A phenylalanine on a loop near the target's N-terminus marked the site, with side chains from a nanobody's CDR2 gathered around its ring. The target was a Cupin 2 conserved barrel domain-containing protein from the Patescibacteria group. All structures and binding changes described here were computed, and none was measured.

Target sequence: MEKLKFPWGELIIVSTTKELSVGMDIITPGSTPDEPGTYLKKGVAIYYVIDGKGLFQNKPIKRGDLIKIKAGQKMFLKNNSRKNLKILCVYLPPYDDANIGHKNQ

Starting nanobody, 125 residues: DVQLVESGGGLVNPGGSLRLSCAASGRTVSDLTMGWFRQAPGKEREFVVAIFRRGITADAVSLEGRFTISRDNAKNTVYLQINSLRPEDTAVYYCASLSPRSGGPSMRPENFAYWGQGTLVTVSS

Folding the sequences together gives this model.
Amino acid sequence: MEKLKFPWGELIIVSTTKELSVGMDIITPGSTPDEPGTYLKKGVAIYYVIDGKGLFQNKPIKRGDLIKIKAGQKMFLKNNSRKNLKILCVYLPPYDDANIGHKNQ
Amino acid sequence: DVQLVESGGGLVNPGGSLRLSCAASGRTVSDLTMGWFRQAPGKEREFVVAIFRRGITADAVSLEGRFTISRDNAKNTVYLQINSLRPEDTAVYYCASLSPRSGGPSMRPENFAYWGQGTLVTVSS
């Protein structure tokens, strides 16, 4: 599996098909993978918390939590804990930078 | 079309440092995801480091953070800083730009549409 190191941690690229993509974010303490105001332009995403705890849109999340993200919904993760936060990320349609928008507020 | 020209390769001693340059034309580098790859003799081209359009960087986990990408928008140029050089870093280093059709974040060579000719780095033993 392809692994990429970012300032916020690691991305493991698990699978990409015509229908969806699956990645795993390993988010280090204090880090955020995206800037505030990030959103999907089209489709949906599913975040599943594999391990650890943190915040999604400033609300607590923990292992076993599942978050469905609709188009236009802000999707801001923060690891405010002392351990790695591991999130399985599924995008339908597959992740595409052109499908990611940003807005301040 | 994007044209990419690498420079700065050469012979260096182990433990040394080197900065490679990739001059771009045809497109502004800040509008592209730019990456560095390398190919050692007899091996496949491997990902080293990339800079995304908004400035965040990613690198290959196996390279232990010894490789740093940066860009200078005024010169339309991307750089690769290589530190703590080892003999196994001997390779041809390529600058590349991600295909517009690739959504990212995969850094597999087949997702890159534009490539430079490469610059040889040789680390003496």

Numbering runs sequentially along each chain and follows no antibody scheme. At the start, the binder's Phe52, Ile56 and Ala58 surrounded that target residue, Phe6. In CDR3, Pro105 lay against the target's Leu11, Ile13 and Tyr95, while Ser106 and the Met107 backbone hydrogen-bonded to its Glu2. Each design was built on and compared with the reference, the best sequence up to that point.

## Design 1: S106D

With S106D applied, predicted binding fell sharply. The binder's Ser106 had hydrogen-bonded to the target's Glu2, and the aspartate variant had no reliable pose. Replacing a hydroxyl with a carboxylate beside another carboxylate plausibly turned attraction into repulsion. The starting sequence remained the reference.

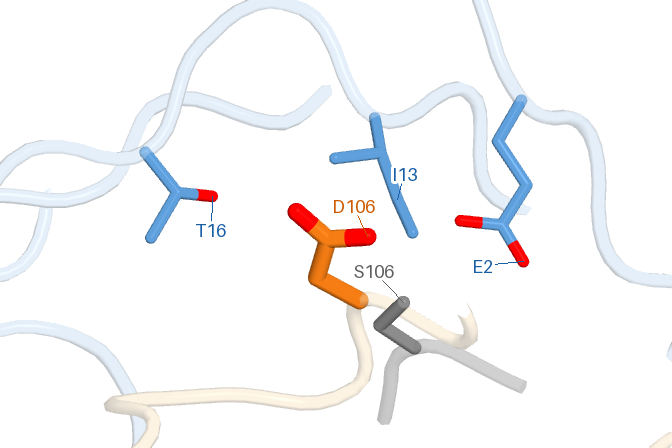
S106D is shown with the old side chain in gray, the new one in orange, and the target's Glu2, Ile13 and Thr16 in blue. Only one of the repeated predictions is pictured each time, with dashes for its possible hydrogen bonds; a bond that most other predictions lack is treated as absent in the text.

## Design 2: R101S and S102D

Here R101S and S102D raised predicted binding. Neither CDR3 position had made steady contact, and afterwards only Ser101 grazed the target's Asp96. Elsewhere, the binder's Arg53 gained a salt bridge to Asp96, while Arg54 left the target's His102. The benefit may have been indirect and could not be assigned to either substitution. Both entered the reference.

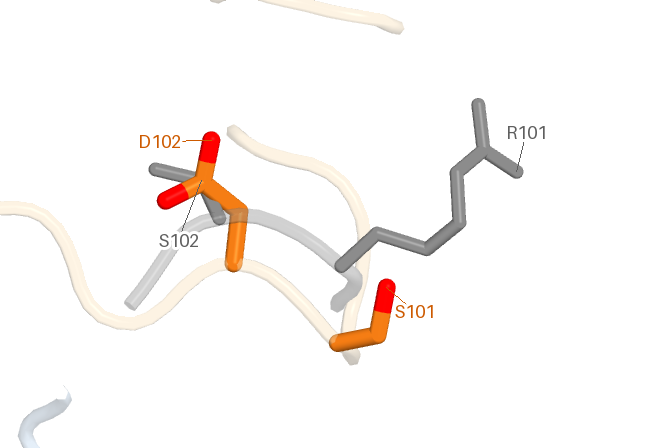
R101S and S102D are shown, with no target residue near enough to draw.

## Design 3: I56V and S106I

The I56V and S106I variant was predicted to bind far more weakly than the reference. In CDR2, Val56 still met the target's Phe6, as isoleucine had. Ile106 rested against the target's Ile13 and Thr16 but could not hydrogen-bond to Glu2. That lost bond was the likelier cause, although the substitutions were not separated. Neither was kept.

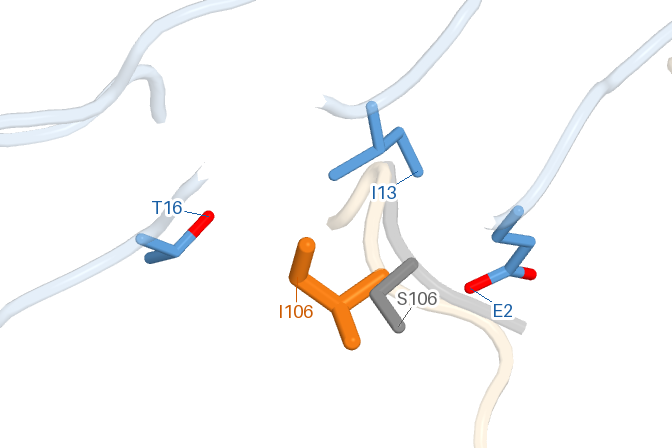
S106I is shown with the target's Glu2, Ile13 and Thr16.

## Design 4: S106A

The modelled consequence of S106A was greatly weakened binding. Alanine touched the target's Ile13 and gave up the bond to Glu2, while the binder's Asp59 lost packing against the target's Lys5. Because alanine adds neither bulk nor charge, this design pointed to the serine hydroxyl itself as important. Ser106 stayed.

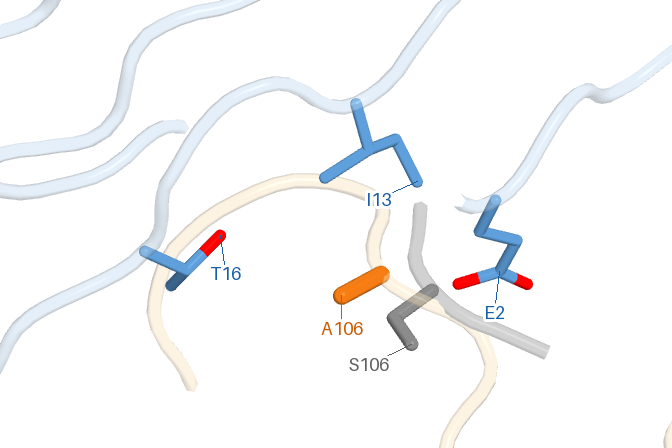
S106A is shown with the target's Glu2, Ile13 and Thr16.

## Design 5: F52L

When F52L was applied, predicted binding went down. Phenylalanine at this CDR2 position had packed against the target's Phe6, whereas leucine lay against its Asp97. The binder also lost the Arg53 salt bridge to Asp97 and the Asp59 packing on the target's Lys5. An aromatic ring probably suited Phe6 better, and the reference was unchanged.

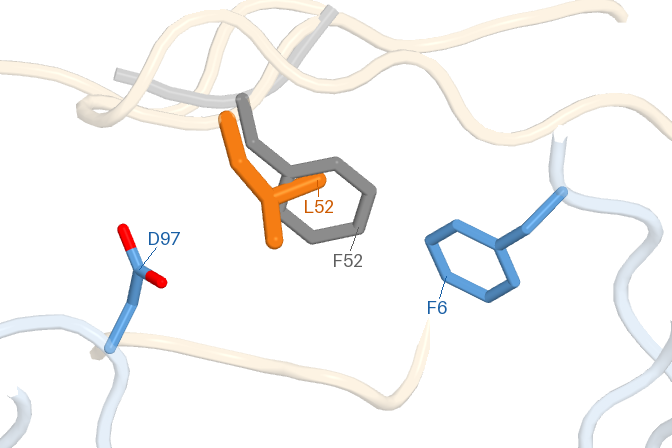
F52L is shown with the target's Phe6 and Asp97.

## Design 6: A58T and G103N

With A58T and G103N applied, computed binding was much reduced. Thr58 kept alanine's contact with the target's Phe6 and added a hydrogen bond to the Lys5 backbone. In CDR3, Asn103 packed against the target's Asp96 and Asp97, which glycine had only brushed, and hydrogen-bonded to Asp96. However, the binder's Arg53 lost its salt bridges to both aspartates, perhaps a greater cost than the new bonds repaid. The pair was dropped.

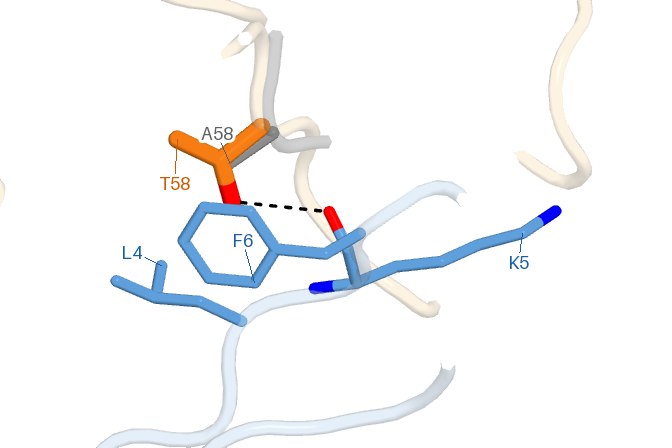
A58T is shown with the target's Leu4, Lys5 and Phe6.

## Design 7: A58V

Here A58V lowered predicted binding steeply, and the complex could not be modelled with confidence. The binder's Ala58 had sat directly against the target's Phe6. Valine is also nonpolar but branches close to the backbone, so the space probably had room for little more than a methyl group. Alanine was retained.

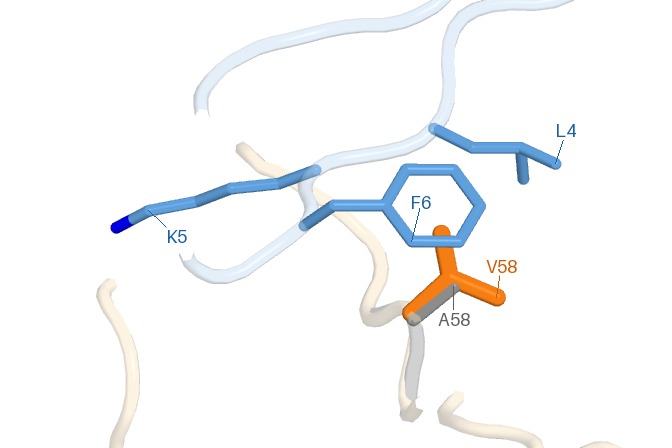
A58V is overlaid on the earlier design's pose, with the target's Leu4, Lys5 and Phe6.

## Design 8: R53W and S106H

The R53W and S106H variant was expected to bind much more weakly than the reference. No dependable pose emerged. Tryptophan removed the charge that had paired with the target's Asp96 and Asp97, and histidine replaced the small hydroxyl that had reached its Glu2. Either change could have been responsible, and neither was carried forward.

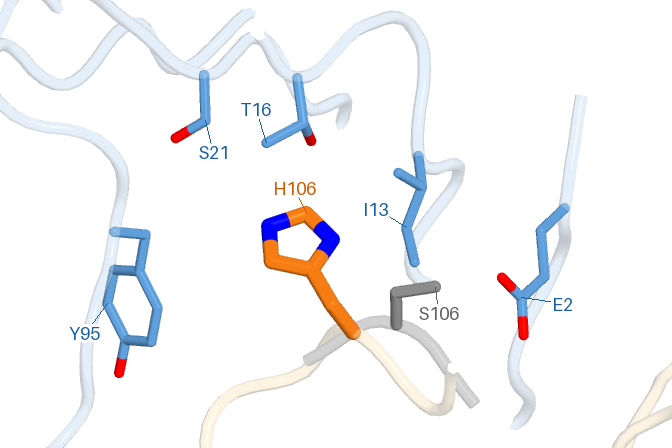
S106H is shown with the target's Glu2, Ile13, Thr16, Ser21 and Tyr95.

## Design 9: F52W and R54D

The predicted consequence of F52W and R54D was weakened binding. Trp52 preserved the contact with the target's Phe6. Arg54 had skimmed the target's Asp34, Asp97 and Ile100, while Asp54 made no steady contact, and the binder's Asp102 now approached the target's Asp96. More negative charge probably suited this acidic surface poorly, though the larger ring may also have contributed. The reference stood.

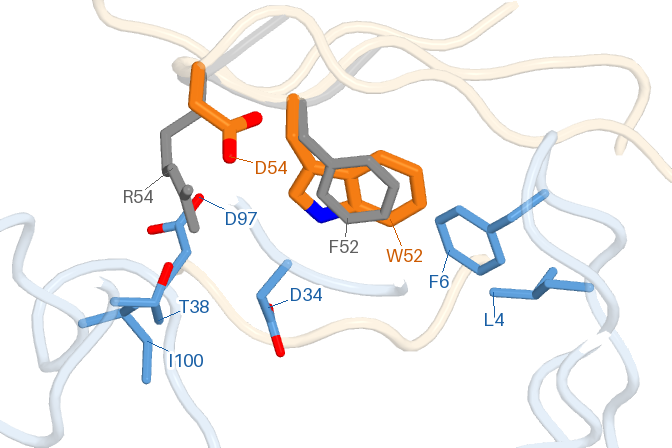
F52W and R54D are shown with the target's Leu4, Phe6, Asp34, Thr38, Asp97 and Ile100.

## Design 10: T57V and A58Q

When T57V and A58Q were applied, predicted binding dropped heavily, and the binder's placement became uncertain. Its Thr57 had only skirted the target's Lys5, Phe6 and Pro7, whereas Ala58 had packed against Phe6. Crowding by glutamine would fit the earlier results with threonine and valine at position 58, but this pair could not establish it. Both were discarded.

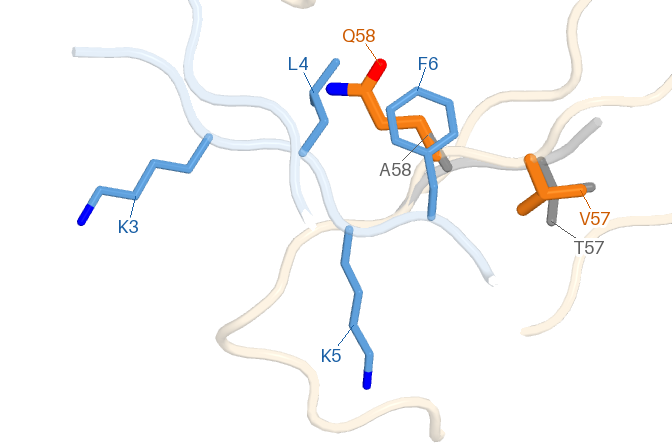
A58Q and T57V are overlaid on the earlier design's pose, with the target's Lys3, Leu4, Lys5 and Phe6.

## Design 11: T57H and G103Y

With T57H and G103Y applied, modelled binding was greatly reduced. His57 stayed as peripheral as threonine had been. Tyr103 glanced off the target's Thr16 and Tyr95, where glycine had been beside Asp96 and Asp97. The binder's Arg53 exchanged its salt bridge to Asp97 for a backbone hydrogen bond. As with asparagine, a side chain at position 103 may have disturbed this region, though neither was tested alone. The pair was set aside.

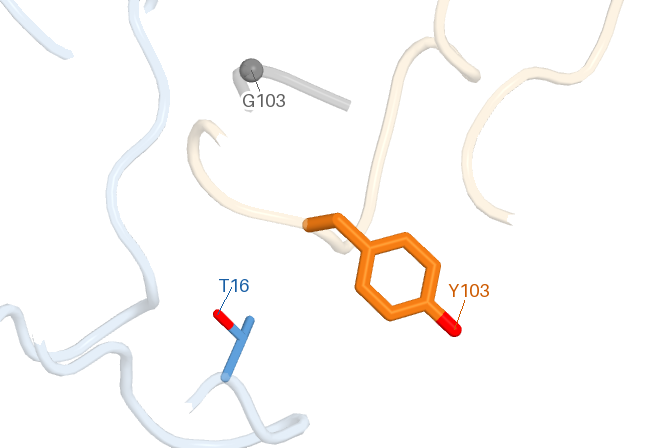
G103Y is shown with the old binder overlaid on the new pose, beside the target's Thr16.

## Design 12: F112M

Here F112M raised predicted binding. Neither residue at this CDR3 position made steady contact with the target. The binder's Arg54 regained packing against the target's His102, while Met107 lost contact with its Leu4. These shifts did not clearly explain the gain, which may have come from how the loop settled. This design became the reference.

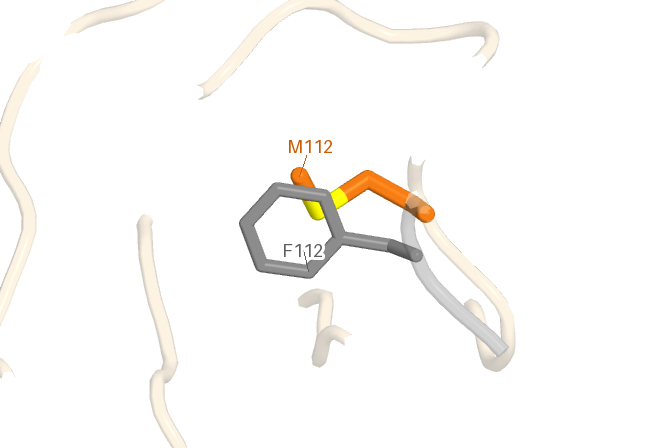
F112M is shown, with no target residue within drawing range.

## Design 13: F52L

The F52L variant, now carrying Met112, was predicted to bind more weakly than the reference. This time leucine kept contact with the target's Phe6. The binder's Arg54 moved from the target's His102 to a salt bridge with Asp34, a hydrogen bond with Tyr95 and packing on Asp97. Leucine thus fell short whether or not it reached Phe6, suggesting that the flat ring fitted better. Phe52 stayed.

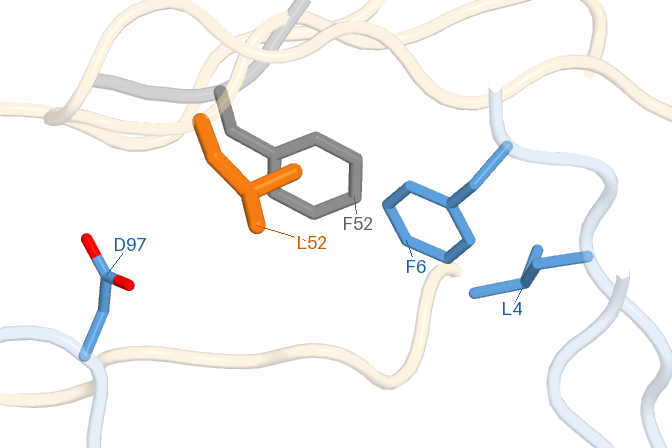
F52L is shown with the target's Leu4, Phe6 and Asp97.

## Design 14: T57V

The computed consequence of T57V was roughly preserved binding. Like threonine, the similarly shaped valine only brushed the target's Lys5, Phe6 and Pro7. The binder's Met107 recovered contact with the target's Leu4, while Ile56 lost Pro7. The hydroxyl appeared dispensable, which cast further suspicion on A58Q in design 10. T57V was not adopted.

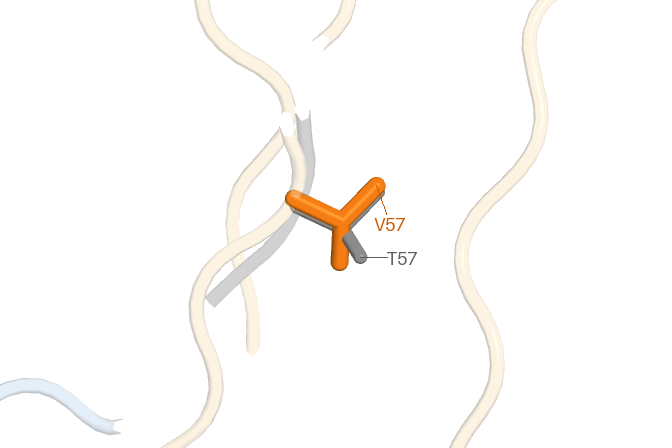
T57V is shown, with no target residue close enough to include.

## Design 15: G103Y and S106Y

When G103Y and S106Y were applied, expected binding went far down, and no trustworthy pose was found. The binder's Gly103 had lain lightly against the target's Asp97, and Ser106 had bonded to its Glu2. Tyrosine has a hydroxyl, but probably holds it too far out to replace serine's, and either ring could have crowded the interface. Neither was retained.

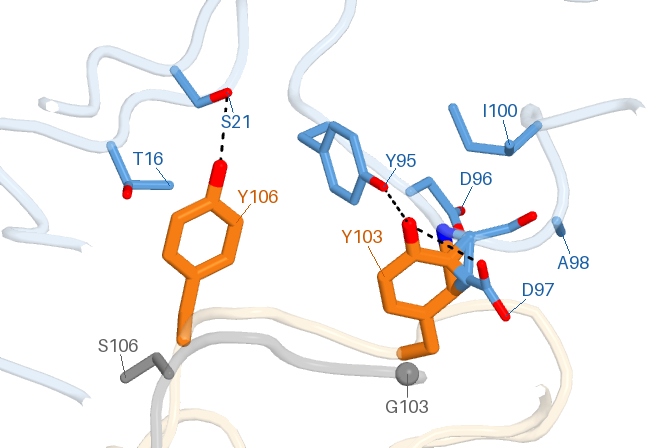
S106Y and G103Y are shown with the target's Thr16, Ser21, Tyr95, Asp96, Asp97, Ala98 and Ile100.

## Design 16: G104S

With G104S applied, predicted binding was enhanced. Glycine had grazed the target's Tyr95, and serine lightly touched Asp96 as well. The binder's neighbouring Gly103 gained backbone hydrogen bonds to Asp96 and Asp97, although its Asp102 came close to the like-charged Asp96. Serine, being less flexible than glycine, may have steadied CDR3 in a shape suited to those bonds. It entered the reference.

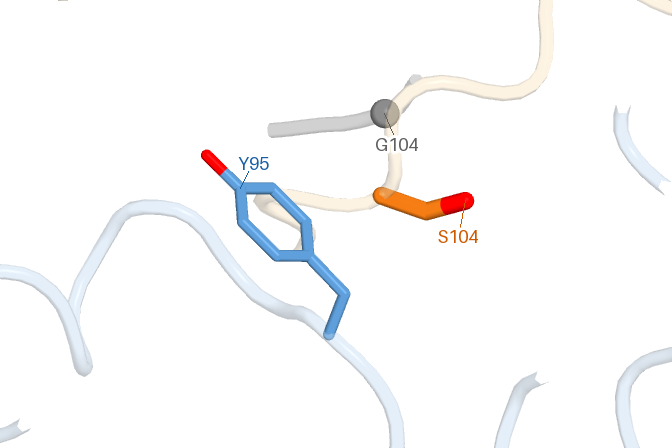
G104S is shown with the target's Tyr95.

## What the predictions favored

Design 16 was the best overall, combining R101S, S102D, G104S and F112M. It had a confidently modelled interface and was predicted to bind far better than the starting nanobody.

Final sequence: DVQLVESGGGLVNPGGSLRLSCAASGRTVSDLTMGWFRQAPGKEREFVVAIFRRGITADAVSLEGRFTISRDNAKNTVYLQINSLRPEDTAVYYCASLSPSDGSPSMRPENMAYWGQGTLVTVSS

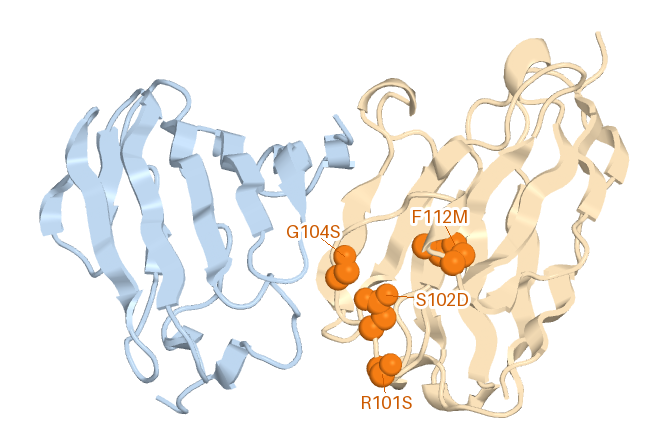
The whole final complex is shown with the target in pale blue, the binder in pale orange, and side chains that differ from the start as orange spheres.

Around the target's Phe6, the predictions favored phenylalanine at binder position 52 and alanine at 58, accompanied by Ile56. The target's Glu2 called for serine at 106, and its Asp96 and Asp97 appeared best served by the positive charge of Arg53 and the backbone of Gly103.

Other contacts in the final model were never varied on their own. The binder's Phe47 and Met107 covered the target's Leu4, Val61 met Lys3, and Pro105 lay on Leu11, Ile13 and Tyr95. Its Asp59 paired backbones with the target's Lys5, and Arg54 bonded to the target's His102.

The predicted gains all came from CDR3 positions with little direct contact. The predictions argued against replacing Ser106, enlarging Ala58 or putting leucine at 52. Less certainly, since these changes came only in pairs, they also disfavored a side chain at 103 and the loss of either arginine at 53 or 54.